The starting design was a nanobody directed at a eukaryotic dynein light chain, and it sat mainly against one of the target's helices. All structures and binding effects described here were computed, not measured.

Target sequence: MADKSELNINSNDKVVVKSVDMADEQQEVAIQLAQTSLAKFTTEKDVAANIKKEFDRKYLPNWHCIVGRSFGSYVTHETRQFIYFYVNDTAILLFKTS

Starting nanobody: QVQLQESGGGLVQAGGSLRLSCAGSGRGVSYMVMAWFRQAPGKEREFVSSIGAFPGVTVYRDSVKGRFTIARDNAANAVYLQMNSLKPEDTAVYYCAAKRPRTNKDYWGQGTQVTVSS

Here is the predicted structure of the unmutated complex.
């Protein structure tokens, strides 16, 4: 009943990091940004655009973001600049290239 | 280990104001979602307000919207709750809480008493 699900706007989300090469603090930023973007935007394209644009602004370009329910991927990324995770049933791939 | 310490509680007349503070310490506090909860005698703990780290999205319980304002100061590792237009039903122990989104781990302060007299 009084679990911690009410702590934030997305407290009931199930977050699973599937693959990562990224500092812990940056991972927290990516996850929170994904949660707020999913709550704010209705299309996967707009969610991905918002995440990419905010990461470019905060961490400098060039970030790339893919959002979807199910997809395969194989990408090259800068060291320490890659995360692949789920928020509930939505997969988010986020990585940086030169 | 994250530790949270509330302060600023006290006795105030209805219509008055109080500002609660929560000092956070520990690894990565500035990246956590911060929140205030409250618990009145004989009632379950209830959500009051939260603020994200990035973006700094705020959420309020409906009954406090327009009266309470949450803010955070990452340089001080602190979060604040400005409580205006206080009512007797706001009387409760107020708890600071933090959530680490990556692990979904929660941390709680020990609480500060707020008493609003009519």
């Amino acid at each position: 009943m009084a679990d911690k699900s009410e702590l934030n706007i997305n407290s009931n989300d199930k977050v699973v990091v599937k693959s990562v090469d990224m500092a812990d603090e940056q991972q927290e930023v990516a996850i929170q940004l994904a949660q707020t973007s999913l709550a704010k935007f209705t299309t996967e394209k707009d969610v991905a655009a918002n995440i990419k644009k905010e990461f470019d602004r905060k961490y400098l370009p060039n970030w790339h973001c893919i959002v979807g329910r199910s997809f395969g991927s194989y990408v090259t990324h800068e060291t320490r600049q890659f995360i692949y995770f789920y928020v509930n049933d939505t997969a988010i791939l986020l990585f940086k290239t030169s | 280990q994250v530790q949270l310490q509330e302060s600023g509680g006290g006795l105030v007349q209805a219509g008055g104001s109080l500002r609660l503070s929560c000092a956070g310490s520990g690894r990565g506090v500035s990246y956590m979602v911060m929140a205030w909860f409250r618990q009145a005698p004989g009632k379950e703990r209830e959500f009051v307000s939260s603020i994200g780290a990035f973006p700094g999205v705020t959420v309020y319980r409906d009954s406090v919207k327009g009266r309470f304002t949450i803010a955070r100061d990452n340089a001080a590792n602190a979060v604040y709750l400005q409580m205006n237009s206080l009512k007797p039903e706001d009387t409760a122990v107020y708890y600071c809480a933090a959530k680490r989104p990556r692990t979904n781990k929660d941390y709680w302060g020990q609480g500060t008493q707020v008493t609003v007299s009519s």

Residues are numbered sequentially along each chain, without an antibody numbering scheme. In the nanobody's CDR1, Tyr31 lay against the target's Glu25, Glu28 and Val29. In CDR2, Phe54 reached target Val29, Glu54 and Lys58, while Pro55 rested on Leu33 and Thr36. In CDR3, Arg102 formed salt bridges with target Asp24 and Glu28. All three loops met the target's Gln32, and framework Phe47 touched its Glu6.

Step 1 put glycine in place of Tyr31, isoleucine in place of Arg100 and arginine in place of Pro101, and the predicted complex was much weaker. No reliable pose emerged. Losing the ring against the helix and the rigid proline beside target Gln32 could each have contributed.

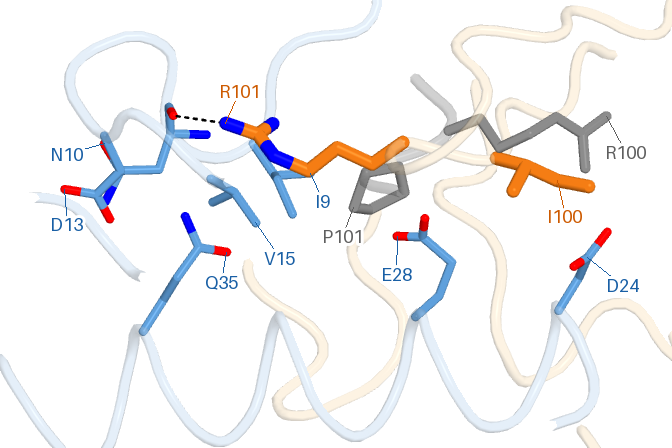
Arginine in place of Pro101 and isoleucine in place of Arg100 near target Glu28 and Gln35, with old side chains gray, new ones orange and target residues blue. The close-ups each come from a single predicted structure, whose polar contacts are dashed; a bond that most other predictions lack is treated as absent in the text.

With serine in place of Tyr31, threonine in place of Arg102 and glycine in place of Asn104, step 2 was predicted to give an inferior binder. Its placement was uncertain. Asn104 had only grazed target Ser11, but the tyrosine and arginine had covered much of the helix's acidic end.

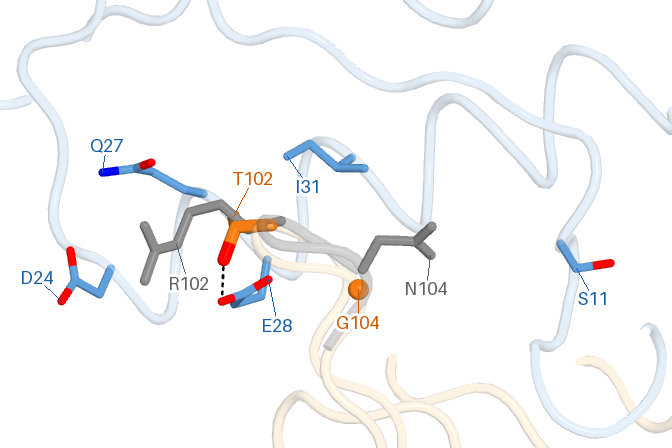
Threonine in place of Arg102 and glycine in place of Asn104, with target Ser11, Asp24 and Glu28.

According to the model, phenylalanine in place of Ser50 and histidine in place of Asn104 greatly decreased binding in step 3. Both original residues had skirted the target's N-terminal loop. Larger rings may have crowded it, though there was no dependable pose to check.

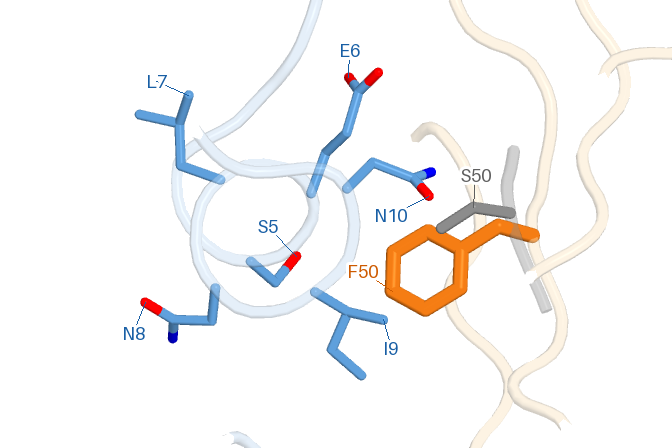
Phenylalanine in place of Ser50 beside target Leu7, Asn8 and Ile9.

When step 4 introduced histidine in place of Val33, arginine in place of Ala35 and valine in place of Arg102, the computed complex was far weaker and had no settled pose. Valine could not replace the arginine's salt bridges, and the other mutations added bulk and polarity to CDR1, where Val33 had touched target Gln32.

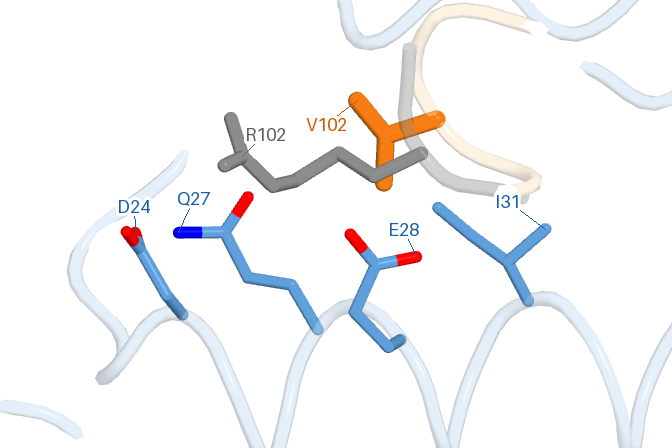
Valine in place of Arg102 near target Asp24, Gln27, Glu28 and Ile31.

Step 5 installed only serine in place of Tyr31 and threonine in place of Arg102, giving a binder predicted to be inferior. The pose was again uncertain. In the starting background, shortening both helix-facing side chains was enough for a setback, without the glycine of step 2.

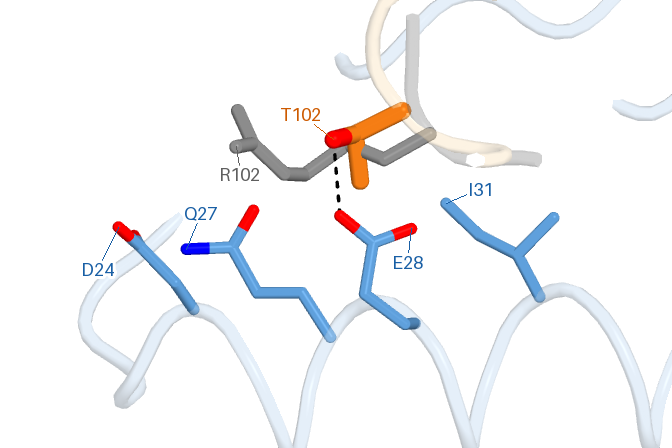
Threonine in place of Arg102 facing target Asp24 and Glu28.

In step 6, leucine in place of Gly52 and glycine in place of Asn104 increased modelled binding. Leucine settled against target Gln32, which the glycine had hardly reached, while position 104 left the interface and Pro55 lost target Leu33. Filling space beside Gln32 was a plausible cause, though neither mutation was tested alone. Both were kept in the new running best.

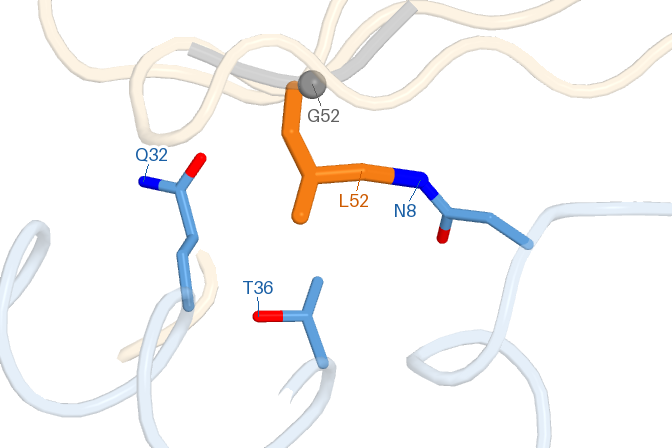
Leucine in place of Gly52 with target Asn8, Gln32 and Thr36.

When tryptophan in place of Tyr31 and glycine in place of Ser50 came in at step 7, the predicted complex was weaker than the running best. The larger ring reached target Asp24 but left Val29, and Gly50 made no lasting contact. Val33 gained target Ile9, but Arg102 lost its salt bridge to Asp24 and Pro55 lost Thr36, suggesting that the loops had been nudged out of place.

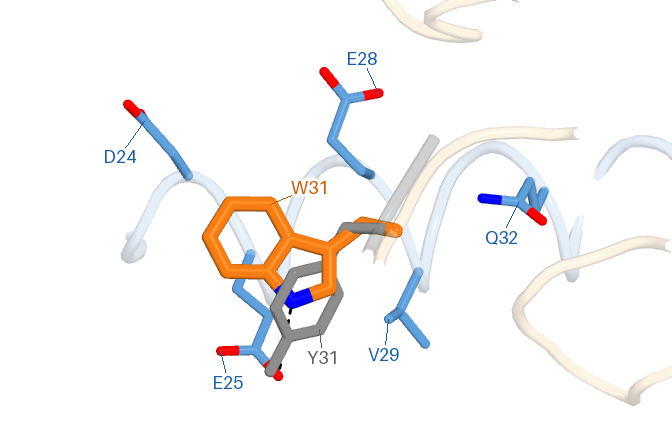
Tryptophan in place of Tyr31 along target Asp24, Glu25, Glu28 and Val29.

With glycine in place of Ala53 and valine in place of Pro55, the step 8 binder was expected to be far inferior and could not be placed reliably. Ala53 had made a backbone hydrogen bond to target Gln32, and Pro55 had touched Thr36. Both mutations give the backbone more freedom, which may have loosened CDR2.

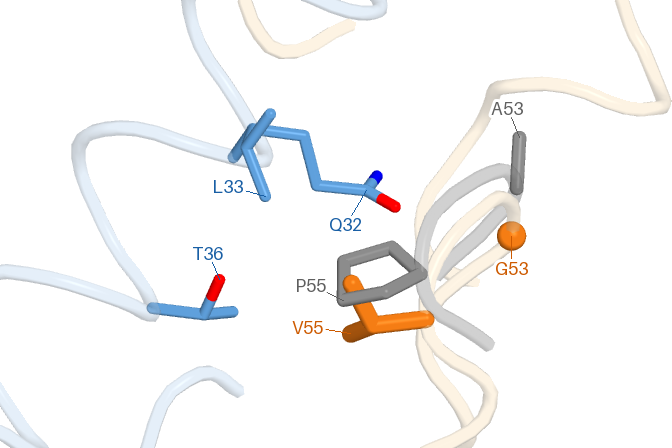
Valine in place of Pro55 and glycine in place of Ala53, with target Gln32, Leu33 and Thr36.

The model indicated that leucine in place of Met32 and valine in place of Asp106 increased binding in step 9. Neither position touched the target consistently before or after, so the contacts did not explain the gain. Both mutations were carried forward.

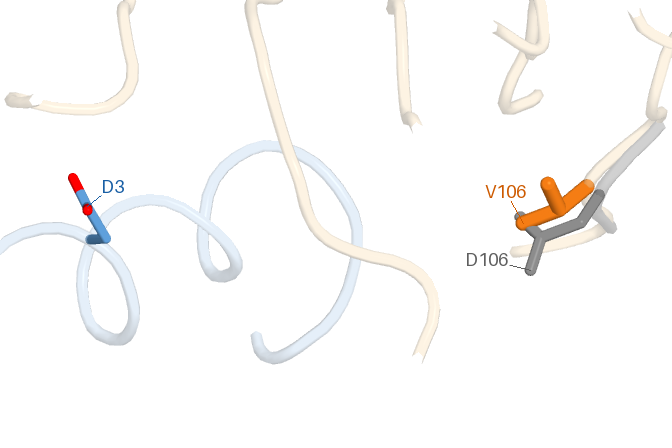
Valine in place of Asp106, shown with target Asp3.

Step 10 introduced asparagine in place of Tyr31, tyrosine in place of Ala53 and threonine in place of Val57, and the computed complex was much weaker. Asn31 lost target Val29, while Tyr53 picked it up and hydrogen-bonded to Glu25. Thr57 stayed marginal beside target Thr36. These exchanges did not obviously account for so large a drop.

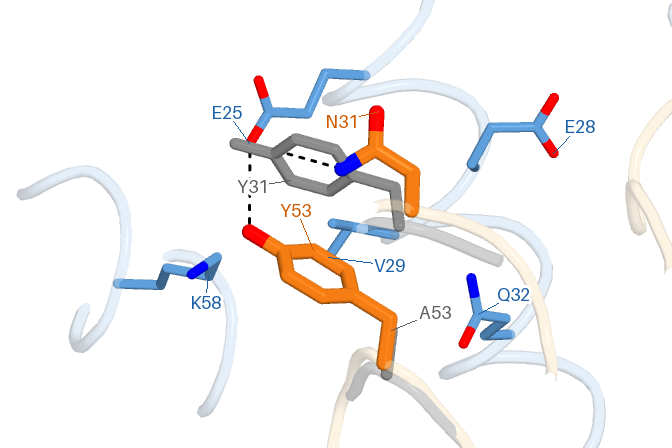
Asparagine in place of Tyr31 and tyrosine in place of Ala53, near target Glu25, Val29 and Gln32.

With glutamine in place of Ala53, leucine in place of Pro55 and leucine in place of Lys99, step 11 gave a far inferior binder in the prediction. Position 53 lost its backbone bond to target Gln32, and Leu55 traded Thr36 for Gln32, Leu33 and Lys58. Leu99 touched target Ile9 but could not make the lysine's hydrogen bonds to the backbone of Asn10 and Ser11. The new packing apparently did not repay the lost polar contacts.

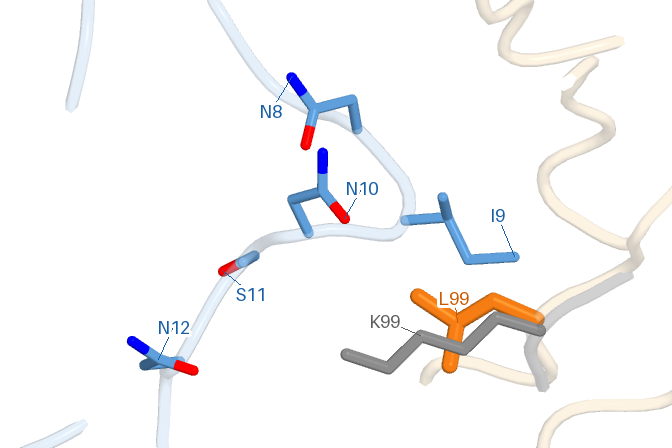
Leucine in place of Lys99 beside target Ile9, Asn10 and Ser11.

According to the model, lysine in place of Arg27 and methionine in place of Val59 left binding essentially unaffected in step 12. The salt bridge to target Asp24 faded to a glancing contact, and position 59 lost its faint touch on Glu6. Both contacts appeared peripheral, and the running best was unchanged.

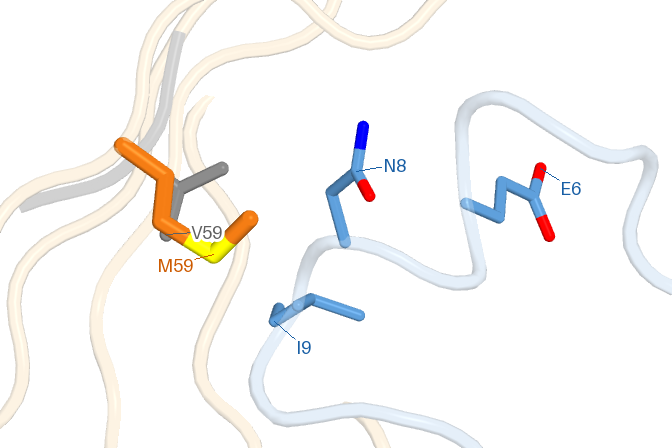
Methionine in place of Val59 near target Glu6, Asn8 and Ile9.

When step 13 brought glutamine in place of Pro55 and glutamate in place of Arg100, the predicted complex was much weaker. Gln55 hydrogen-bonded to target Glu54 but gave up Thr36. Glu100 put a negative charge close to target Glu28, where repulsion probably added to the cost.

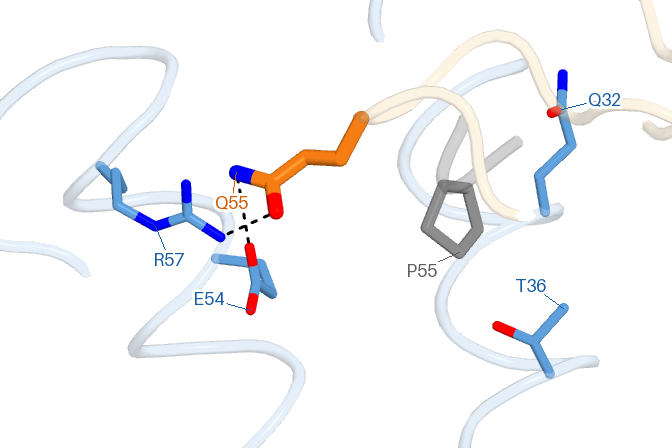
Glutamine in place of Pro55 with target Thr36 and Glu54.

With glycine in place of Ser30, serine in place of Tyr31 and threonine in place of Arg102, step 14 was predicted to give a superior binder. Gly30 made no steady contact, and Ser31 lost target Val29 but kept Glu25, Glu28 and the backbone bond to Gln32. Thr102 gave up the salt bridges, yet hydrogen-bonded to Glu28 through both side chain and backbone. Arg100 and Pro101 also closed onto Glu28, suggesting a snugger CDR3.

The same serine and threonine had fared poorly in steps 2 and 5, so their effect seemed to depend on Gly30, the mutations kept earlier, or both. This design became the running best.

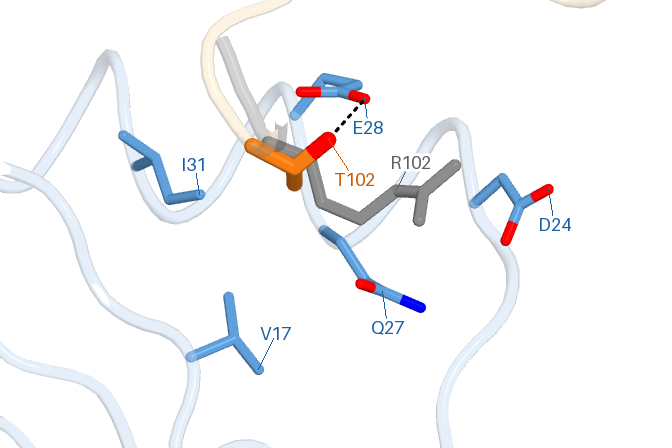
Threonine in place of Arg102 against target Gln27, Glu28 and Ile31.

In step 15, asparagine in place of Arg100 and lysine in place of Pro101 sharply decreased modelled binding, leaving no trustworthy pose. Arg100 had by now formed a salt bridge with target Glu28, and Pro101 had fitted against Glu28, Ile31 and Gln32. A neutral amide and a flexible lysine probably could not fill those roles.

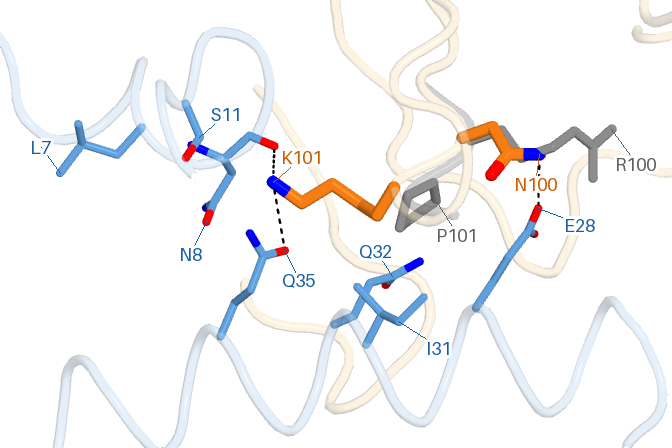
Lysine in place of Pro101 and asparagine in place of Arg100, near target Glu28, Ile31 and Gln32.

When step 16 put methionine in place of Leu32 and valine in place of Thr102, the computed complex was weaker. The binder's residue 32 stayed marginal. Valine, shaped like threonine but lacking its hydroxyl, kept the packing and lost the hydrogen bonds to target Glu28. Arg27 also lost its salt bridge to target Asp24.

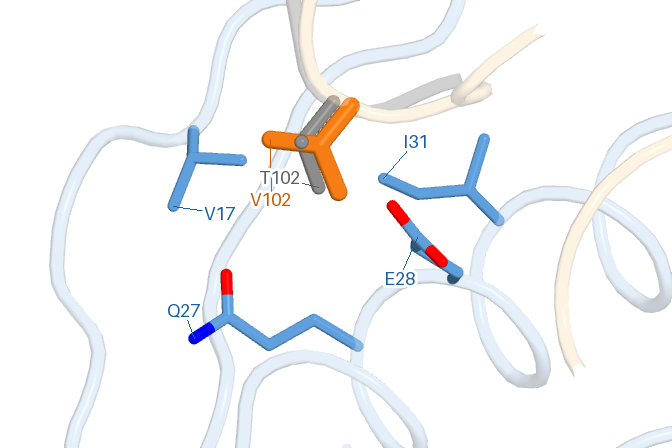
Valine in place of Thr102 with target Gln27, Glu28 and Ile31.

With leucine in place of Ala53 and isoleucine in place of Pro101, the step 17 binder was expected to be far inferior. Leu53 gained target Val29 and Ile101 reached Val15, but the nanobody shifted. Despite some new CDR2 contacts, Ser31 came away from target Glu28, Phe54 from Lys58 and Pro55 from Thr36. The added bulk seemed to displace the binder.

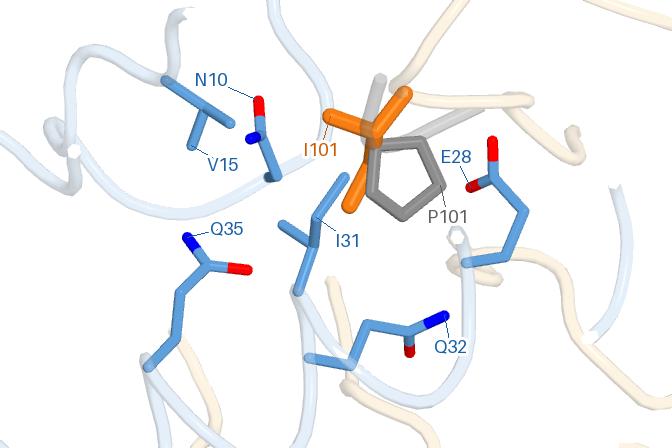
Isoleucine in place of Pro101 among target Val15, Glu28, Ile31 and Gln32.

According to the model, proline in place of Ser50 and glycine in place of Ala53 greatly decreased binding in step 18. The serine's hydrogen bond to target Asn10 disappeared, as did the backbone bond from position 53 to Gln32. The pose moved, bringing Phe47 onto target Glu6 and Pro55 off Thr36, consistent with a reshaped CDR2.

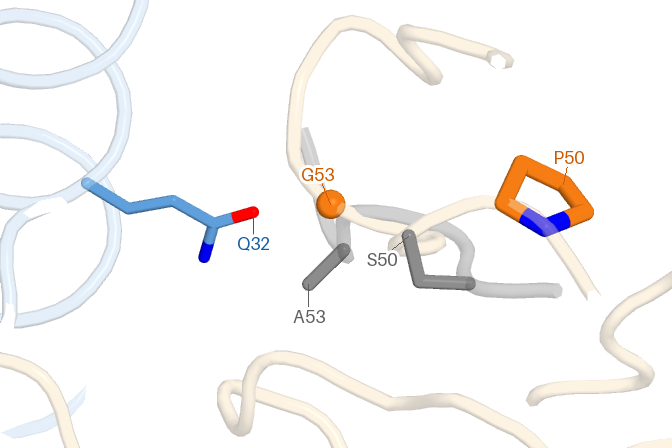
Proline in place of Ser50 and glycine in place of Ala53 with target Gln32, the old binder overlaid on the new pose.

When step 19 introduced serine in place of Ala35 and valine in place of Thr102, the predicted complex was weaker. Ser35 still touched target Ile9, and Phe47 and Lys99 gained contacts nearby. Val102 kept the backbone bond to target Glu28 but lacked the side-chain bond. That loss was shared with step 16, pointing to the hydroxyl, although valine was never tested alone.

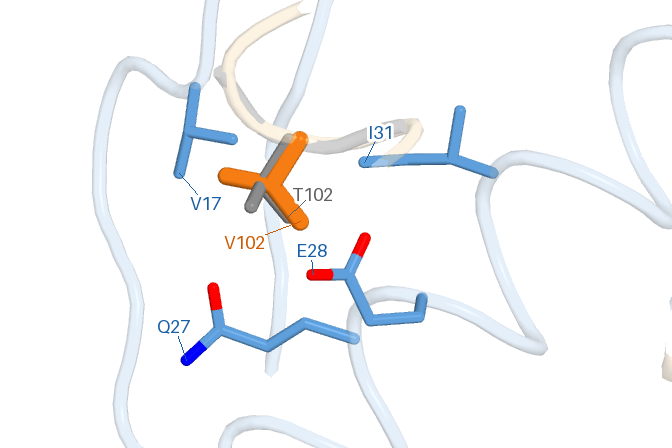
Valine in place of Thr102 beside target Val17, Gln27, Glu28 and Ile31.

The best design overall came from step 14, with a confidently modelled interface and far better predicted binding than the start. It carried Gly30, Ser31, Leu32, Leu52, Thr102, Gly104 and Val106.

Final nanobody: QVQLQESGGGLVQAGGSLRLSCAGSGRGVGSLVMAWFRQAPGKEREFVSSILAFPGVTVYRDSVKGRFTIARDNAANAVYLQMNSLKPEDTAVYYCAAKRPTTGKVYWGQGTQVTVSS

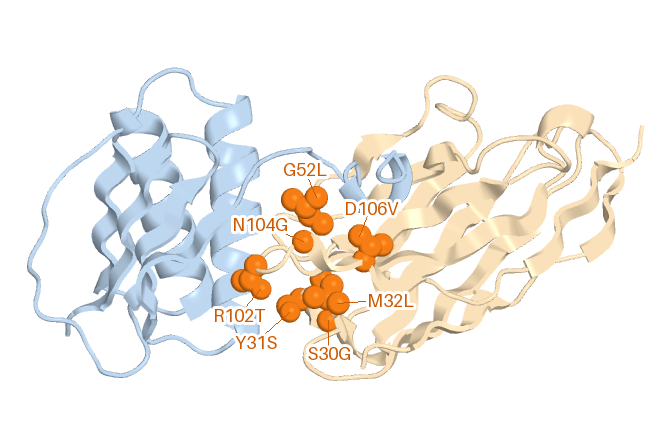
The whole final complex, with the target pale blue, the binder pale orange and side chains that differ from the start as orange spheres.

The predictions favored a close fit around the target's Glu28 and Gln32. At Glu28, that meant a positive charge at binder position 100, a compact proline at 101 and a small hydroxyl-bearing side chain at 102. Around Gln32, it meant leucine at 52 and backbone hydrogen bonds from Ser31 and Ala53, with small residues at 31 and 102 succeeding only in the later background. The binder's Phe54 and Pro55 covered the target's Val29, Leu33, Thr36, Glu54 and Lys58. Its Val33, Ala35, Phe37 and Lys99 surrounded target Ile9, while Ser50 offered a hydrogen bond to Asn10.

The predictions disfavored designs that put negative charge near target Glu28, swapped Thr102 for valine, or replaced the binder's Ser50, Ala53, Pro55 or Pro101, even when bulkier residues made new contacts. Because mutations always came in groups, these preferences remain inferences about individual positions.